Scientist: The endoribonuclease YbeY from Synechococcus offers a surface where oily side chains lie among charged ones. How can a nanobody cover the first kind without burying the second unpaired?

The target is MDGFLDLYLQFNIPSPIEEATWRHWFEIWLKELGVQEPCELSLCLTSDEHIRQLNREFRHLDEPTDVLAFAAQEMLAPFGIQDITGVRLLGDIVISVPTARAQAKAQGHRLSQELAWLASHGLLHLLGWDHPDELSLQRMLQQQRQLLAAIQLDGEVAHGQQP

The starting nanobody is EVQLVESGGGLVQAGGSLRLFCAASGFVFIHALRAWLRQAPGKRREWVALITPRSRTLYADSVKDRFTISRDNAKNTVSLQMNSLKPEDTAIYFCARPDPINQVLWGQGTQVTVSS

Folding the sequences together gives this model.
Amino acid sequence: MDGFLDLYLQFNIPSPIEEATWRHWFEIWLKELGVQEPCELSLCLTSDEHIRQLNREFRHLDEPTDVLAFAAQEMLAPFGIQDITGVRLLGDIVISVPTARAQAKAQGHRLSQELAWLASHGLLHLLGWDHPDELSLQRMLQQQRQLLAAIQLDGEVAHGQQP
Amino acid sequence: EVQLVESGGGLVQAGGSLRLFCAASGFVFIHALRAWLRQAPGKRREWVALITPRSRTLYADSVKDRFTISRDNAKNTVSLQMNSLKPEDTAIYFCARPDPINQVLWGQGTQVTVSS
């Protein structure tokens, strides 16, 4: 898996986490989730104003949210497209740093732990996970805890408001 | 509300060229997968070309080497250069992108008519 991730980073707000660390986390997580093919993924760290605009425009909710995920499979799967030139496109994750900061403070853990929690949640959505009921939510939360443990950030279990 | 607006369609003779454009309104996030699809009368919608945020491209066999998809992230646009057009390319062309509620956002489409 190492070196198979084409990670595109857009920091509209400065990241407290280095690019190399973001890449390392996503590579570990993909390995833990059994994804062995080359992947492309984008991560955007942004403001409440920007994510509120996205949330309003796409989900019709005029409020900030902590994370949005735009899964490529929704557009590709109906046509049987598995990859693009040998690279599986996962999609985009957008996180509000100010909302993550407020959530980290409220829960008594570091911003880096909250950002990892939200990014792992977004990644699971890109891979087709969903939580329409309580059982699926608990499975998803358990998987997120395992992902945080794999990068040694499991000291406090984070949670966030998810689409 | 986000809208995708296609333009650049029209009537062209076989062997000719057209360039389609897709503009997106209402958002600043520009790193989405973008696609062109088309639908001829009485036929199912088929995909034509895809471009990823990292500019990886994929083309349907029927248009490979004749069509080129490109993106301009600064202008939040995607274009489709169509060369060596054939009558079977006649269709309504749509641009599309993923939507966070497990849907695909489609434009209204632009008509391309290739006369024999």

Colleague: We can follow candidates, each compared with the best design so far, the template. Every structure and outcome here is computed by prediction, and none is measured. Mutations are always in the binder, and numbering runs sequentially along each chain, not by an antibody scheme.

Scientist: In CDR3, P100 rests on the target's F58 and F70, while D99 and L105 only graze that patch. What happens to binding with D99E/P100L/L105V?

Colleague: It probably deteriorates. E99 reaches the target's F58 and M75, but L100 loses F70, V105 has no lasting contact, and the binder shifts. Proline may have been holding the loop in shape.

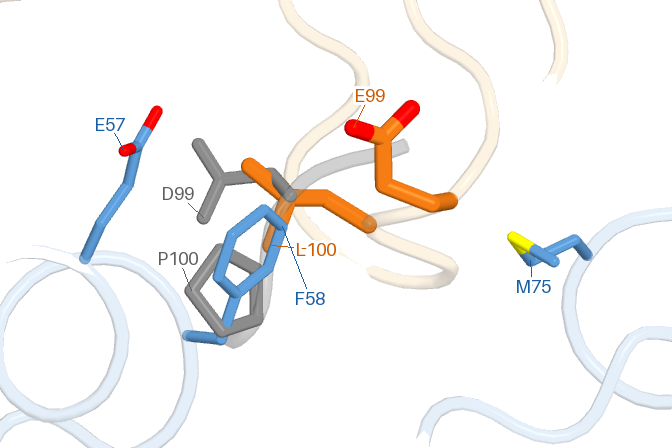
P100L and D99E near the target's E57, F58 and M75, with old side chains gray, new ones orange and target residues blue. Throughout, dashed lines are the polar contacts of just the one model drawn; a bond that most other predictions lack is treated as absent in the text.

Scientist: G26 in CDR1 brushes the target's Q53, and P98 in CDR3 lies against its M75. Does the binder attach better after G26Y/P98L?

Colleague: No, it is predicted to attach less well. Y26 finds no stable partner, L98 keeps M75, and the binder's V2 leaves the target's E57 and F58. Replacing glycine or proline changes backbone preferences, so either could be responsible.

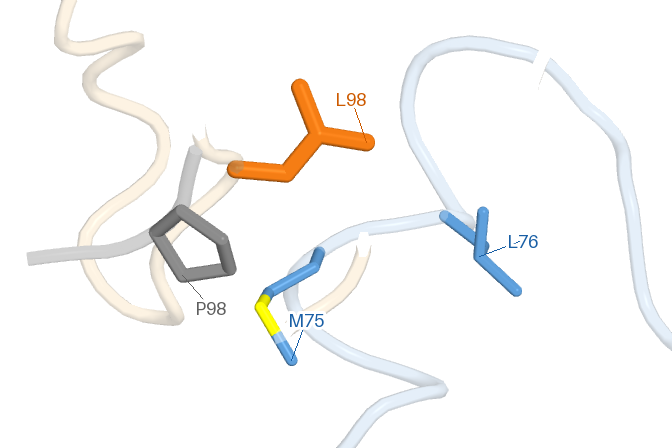
P98L beside the target's M75 and L76.

Scientist: L33 in CDR1 touches the target's M75, L76 and L89, and V104 in CDR3 also meets M75. R54 in CDR2 touches the target's Y8 and E40 and salt-bridges its D6. Describe how L33P/R54T/V104T binds.

Colleague: Much more weakly than the template, by prediction. P33 retains only M75, T104 moves to the target's F79, and T54 hydrogen-bonds to E40 but loses D6. Thinner hydrophobic cover is a plausible cause, though the mutations cannot be separated.

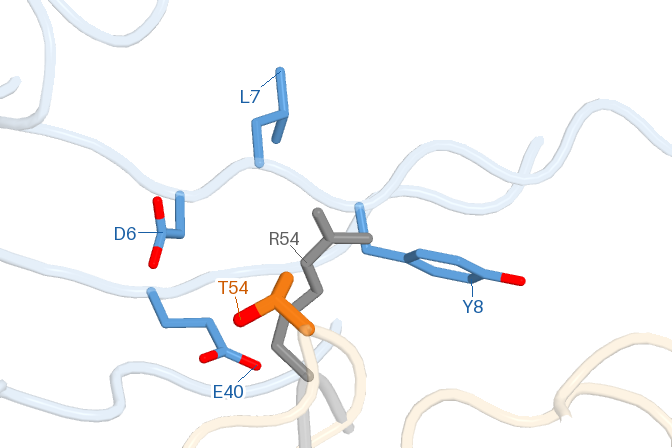
R54T with the target's D6, L7, Y8 and E40.

Scientist: F27 in CDR1 skims the target's Q53, and N102 in CDR3 touches its E74. How would binding shift with F27L/N102D?

Colleague: It would probably not shift. Neither new residue holds a contact, which suggests the old ones contribute little.

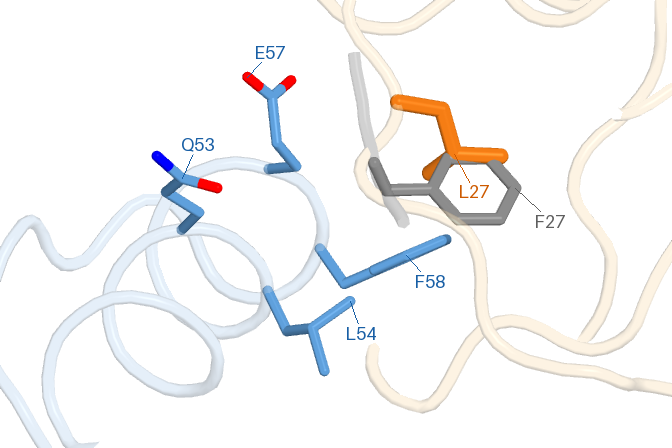
F27L near the target's Q53, L54, E57 and F58.

Scientist: F29 in CDR1 sits against the target's C44, H50, L54 and V94, and L58 in CDR2 against its I81. Would F29G/L58F bind better or worse?

Colleague: Far better, the prediction says, and it becomes the template. G29 only brushes the target, while the binder's F58 meets the target's T85 and framework W47 gains its I84. Glycine may let CDR1 settle differently, or the new ring may improve the fit at CDR2. Lost contacts evidently need not mean a poorer design.

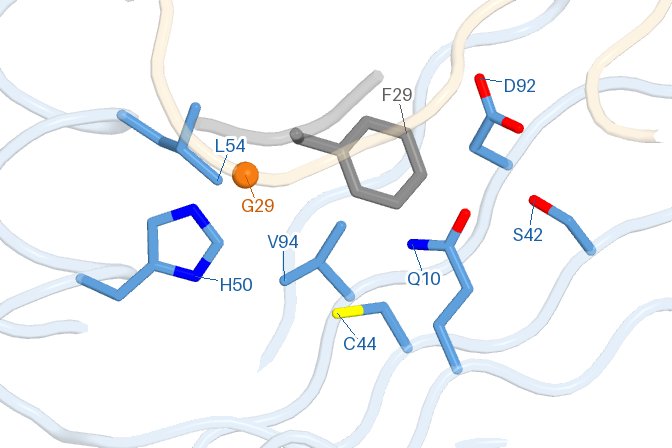
F29G amid the target's Q10, S42, C44, H50, L54, D92 and V94.

Scientist: Now A32 in CDR1 grazes the target's D92, P53 in CDR2 touches its Y8 and S42, and P98 nestles among its F70, A71, A72 and M75. What happens with A32Q/P53L/P98R?

Colleague: Binding probably deteriorates sharply. No reliable pose emerges, so there are no contacts to read. All three side chains grow, and arginine brings charge to a mostly nonpolar spot, so crowding or buried charge is a reasonable guess.

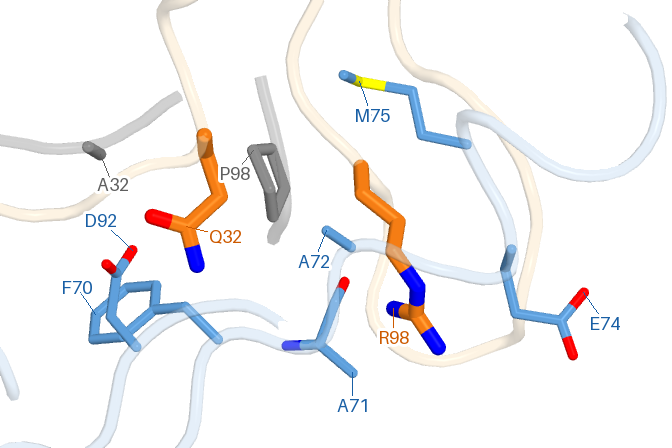
P98R and A32Q, laid onto the template's pose, with the target's F70, A71, A72, E74, M75 and D92.

Scientist: Take A32 and P53 again, plus D99, which lightly touches the target's F58. Does the binder attach better after A32S/P53V/D99A?

Colleague: Yes, it is expected to attach better, and this is the new template. S32 hydrogen-bonds to the target's D92, V53 keeps its Y8, and A99 settles on its F58. A small hydroxyl suits a carboxylate, and a methyl suits an aromatic ring better than an acid does, so both may help.

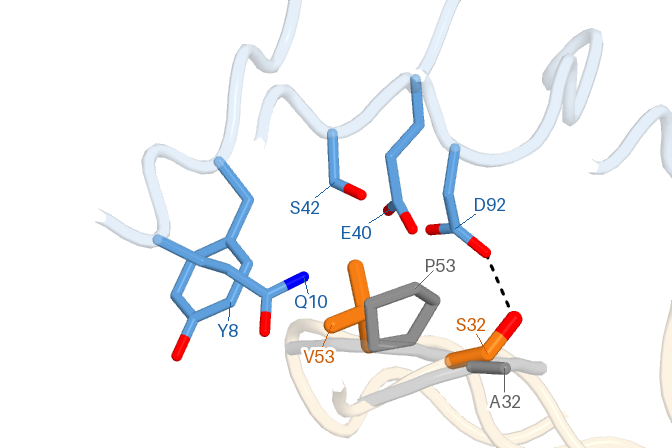
P53V and A32S with the target's Y8, Q10, E40, S42 and D92.

Scientist: A35 in CDR1 touches the target's M75, L50 in CDR2 its L89, and N102 just reaches its A71, E74 and H125. Describe how A35P/L50I/N102D binds.

Colleague: About as the template does, in the prediction. P35 keeps M75, I50 switches to the target's L76, and D102 lies near its acidic E74 and D130. One hydrophobic contact replaces another, and any repulsion seems small or offset.

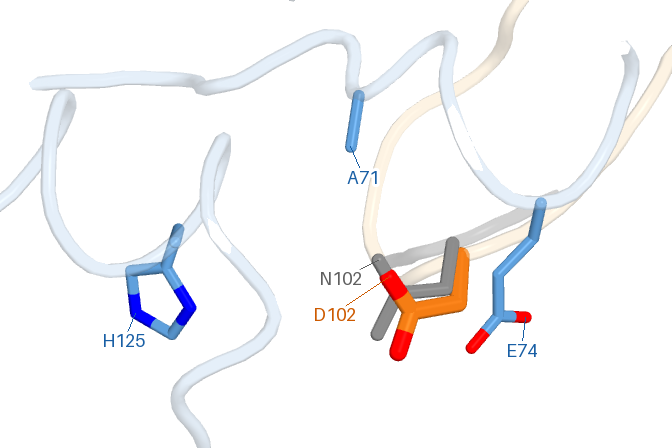
N102D near the target's A71, E74 and H125.

Scientist: I30 in CDR1 contacts the target's L54, and A96 in CDR3 its M75. How would binding shift with I30W/A96W?

Colleague: It would probably stay where it is. W30 spreads across a patch including the target's C44, F70 and V94 and hydrogen-bonds to its D92, while W96 adds its A72 and L76. But the binder's L33 and A35 lose M75, and its T52 loses a hydrogen bond to the target's E40. The gains and losses may cancel.

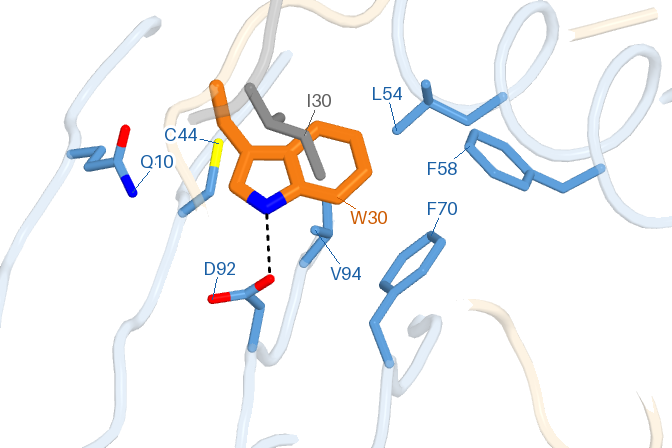
I30W among the target's Q10, C44, L54, F58, F70, D92 and V94.

Scientist: T52 in CDR2 has that bond to E40 and touches the target's L89, while P98 occupies its F70 to M75 niche. Would T52R/P98I bind better or worse?

Colleague: Far worse, as modelled. R52 salt-bridges the target's E40 and D92, but I98 touches only its M75 and F79. The pose shifts and the binder's S32 loses D92. New salt bridges apparently cannot make up for the disturbed fit.

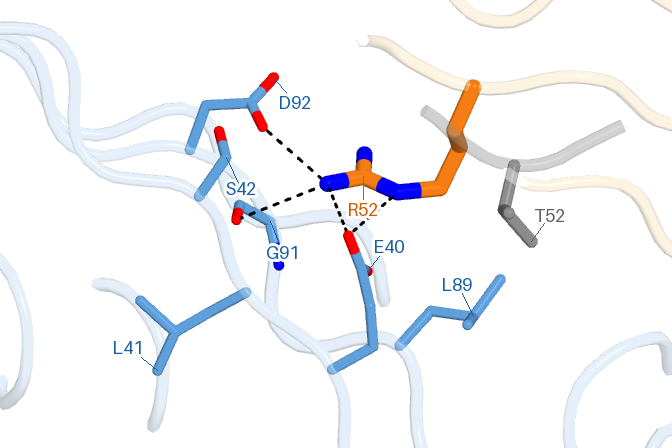
T52R with the target's E40, L41, S42, L89, G91 and D92.

Scientist: S32 bonds to the target's D92, and A99 rests on its F58. What happens with S32N/A99V?

Colleague: Binding probably stays level. N32 keeps the hydrogen bond and V99 keeps the ring contact, so slightly larger residues of similar chemistry seem to do the same jobs.

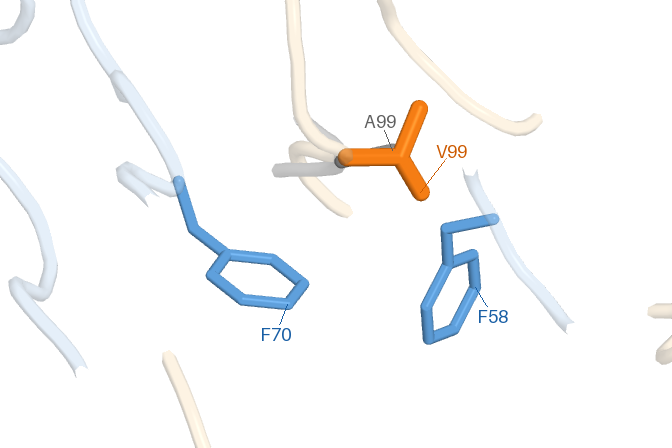
A99V beside the target's F58 and F70.

Scientist: Return to T52, on the target's E40 and L89, and P98 in its niche. Does the binder attach better after T52Y/P98I?

Colleague: No, it is predicted to attach far less well. Y52 leaves E40 and hydrogen-bonds to the target's D92, which the binder's S32 gives up. I98 touches only the target's F79, and the pose moves again. Bulk at 52, the loss of proline, or both could explain it.

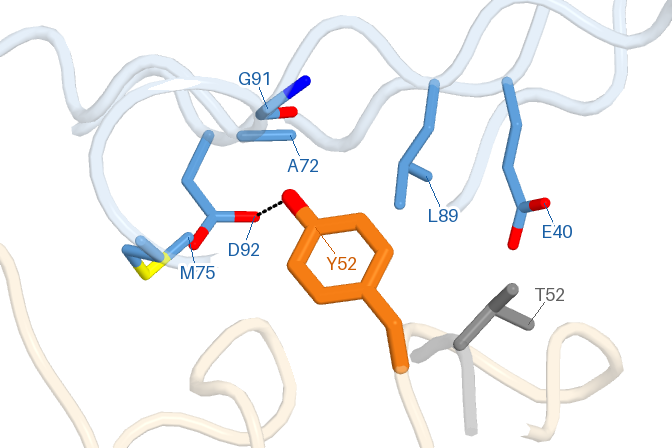
T52Y with the target's E40, A72, M75, L89, G91 and D92.

Scientist: R54 touches the target's Y8 and salt-bridges its D6, and I101 in CDR3 leans on its R59. Describe how R54T/I101E binds.

Colleague: More tightly, according to the prediction, so it becomes the template. T54 hydrogen-bonds to the target's D6 and E40, and E101 salt-bridges R59. A short hydroxyl can serve both acids, and glutamate complements arginine. R54T also featured in a much poorer candidate, so its companions or the earlier template probably mattered there.

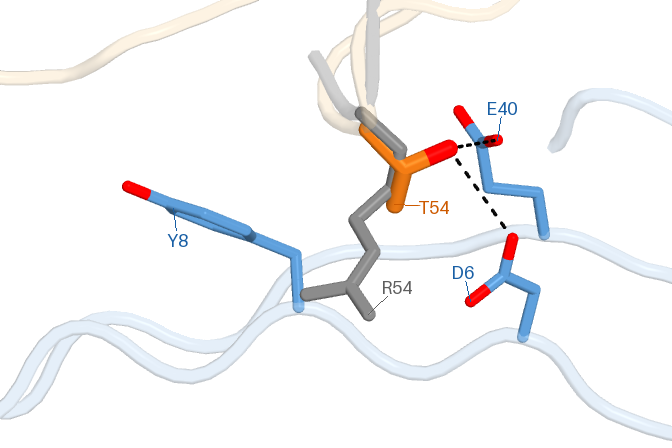
R54T with the target's D6, Y8 and E40.

Scientist: P98 still contacts the target's F70, A71, A72 and M75, and L105 grazes its F58. How would binding shift with P98I/L105Y?

Colleague: It would likely weaken a great deal. I98 loses only A71 and Y105 makes no lasting contact, though the binder's I30 leaves the target's C44 and V94. That hardly explains so large a drop. Every candidate replacing P98 fares worse, suggesting its rigid ring shapes CDR3, although it never changes alone.

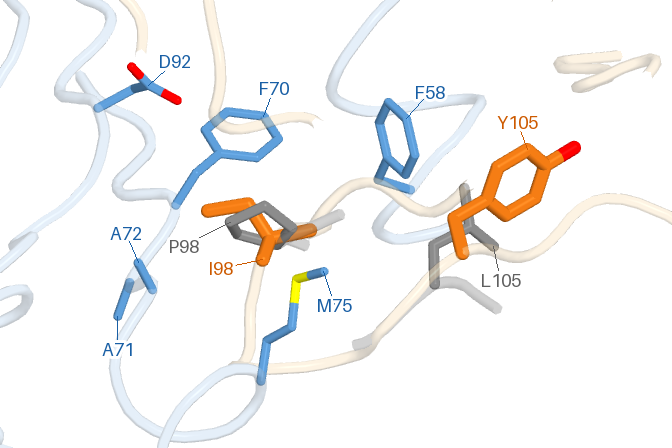
P98I and L105Y with the target's F58, F70, A71, A72, M75 and D92.

Scientist: F27 now touches the target's H50 and Q53, and T54 bonds to its D6 and E40 beside Y8. Would F27W/T54S bind better or worse?

Colleague: Neither; the prediction is about the same. W27 makes a backbone hydrogen bond to Q53, and S54 keeps both acids while losing Y8. The hydroxyl appears more useful than threonine's methyl.

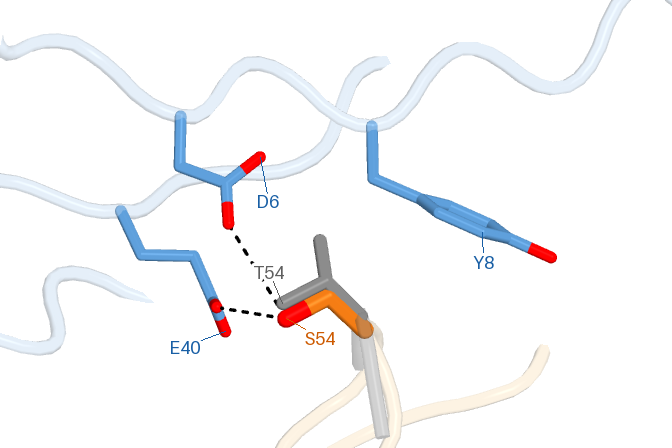
T54S with the target's D6, Y8 and E40.

Scientist: A35 now scarcely reaches the target's M75, and T52 still holds its E40 and L89. What happens with A35L/T52V?

Colleague: Binding probably holds steady. L35 contacts the target's M75, F79 and I81, while V52 keeps both neighbors without the hydrogen bond. Either that bond is dispensable or the added packing compensates.

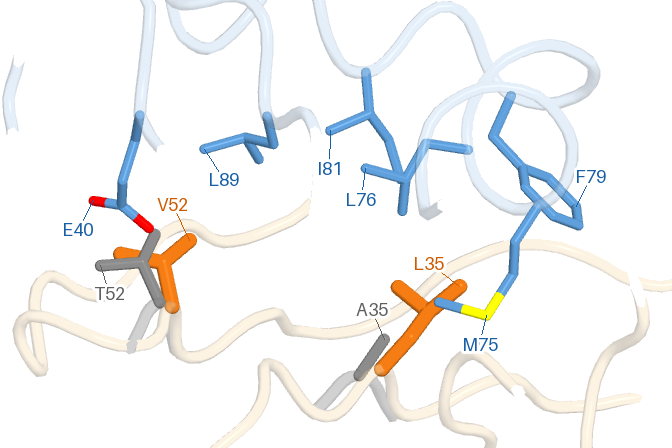
T52V and A35L with the target's E40, M75, L76, F79, I81 and L89.

Scientist: I30 sits on the target's C44, F70 and V94, and P100 on its F58, R59 and F70. Does the binder attach better after I30R/P100M?

Colleague: No, it is expected to attach less well. M100 adds the target's L68, but R30 has no stable contact, and the binder's E1 and V2 lose backbone bonds to the target's E57. Arginine likely suits that nonpolar patch poorly, and losing proline may loosen CDR3.

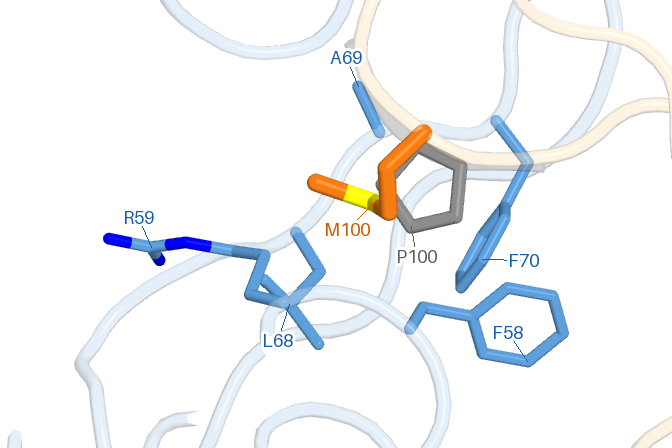
P100M with the target's F58, R59, L68, A69 and F70.

Scientist: Which design comes out best overall?

Colleague: The one carrying F29G/A32S/P53V/R54T/L58F/D99A/I101E. It is predicted to bind far better than the start, with a confidently modelled interface.

Its sequence is EVQLVESGGGLVQAGGSLRLFCAASGFVGIHSLRAWLRQAPGKRREWVALITVTSRTFYADSVKDRFTISRDNAKNTVSLQMNSLKPEDTAIYFCARPAPENQVLWGQGTQVTVSS

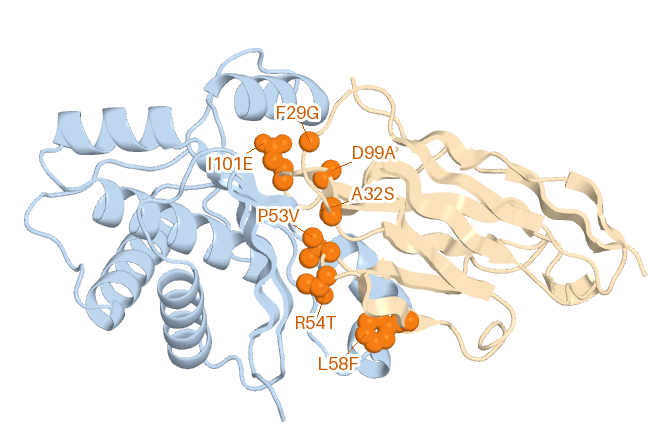
The final complex, with the target pale blue, the binder pale orange and side chains that differ from the start as orange spheres.

Scientist: So what does this target want from a binder?

Colleague: The predictions favor nonpolar cover of the target's F58, F70 and M75 by the binder's P98, P100, L33 and a small residue at 99. They favor a hydrophobic binder residue at 30 for the target's C44 and V94, and retain framework L37 and W47 on its F79. The largest gain pairs glycine at binder position 29 with phenylalanine at 58.

For the target's charges, they favor serine or asparagine at binder position 32 facing D92, threonine or serine at 54 with R56 facing D6 and E40, and glutamate at 101 facing R59. Binder positions 27, 35 and 102 look tolerant.

Since the mutations come in groups, the cautions are inferences: avoid replacing the CDR3 prolines, putting proline at 33, placing bulk at 52, or putting arginine at 30. More contacts alone do not reliably improve predicted binding.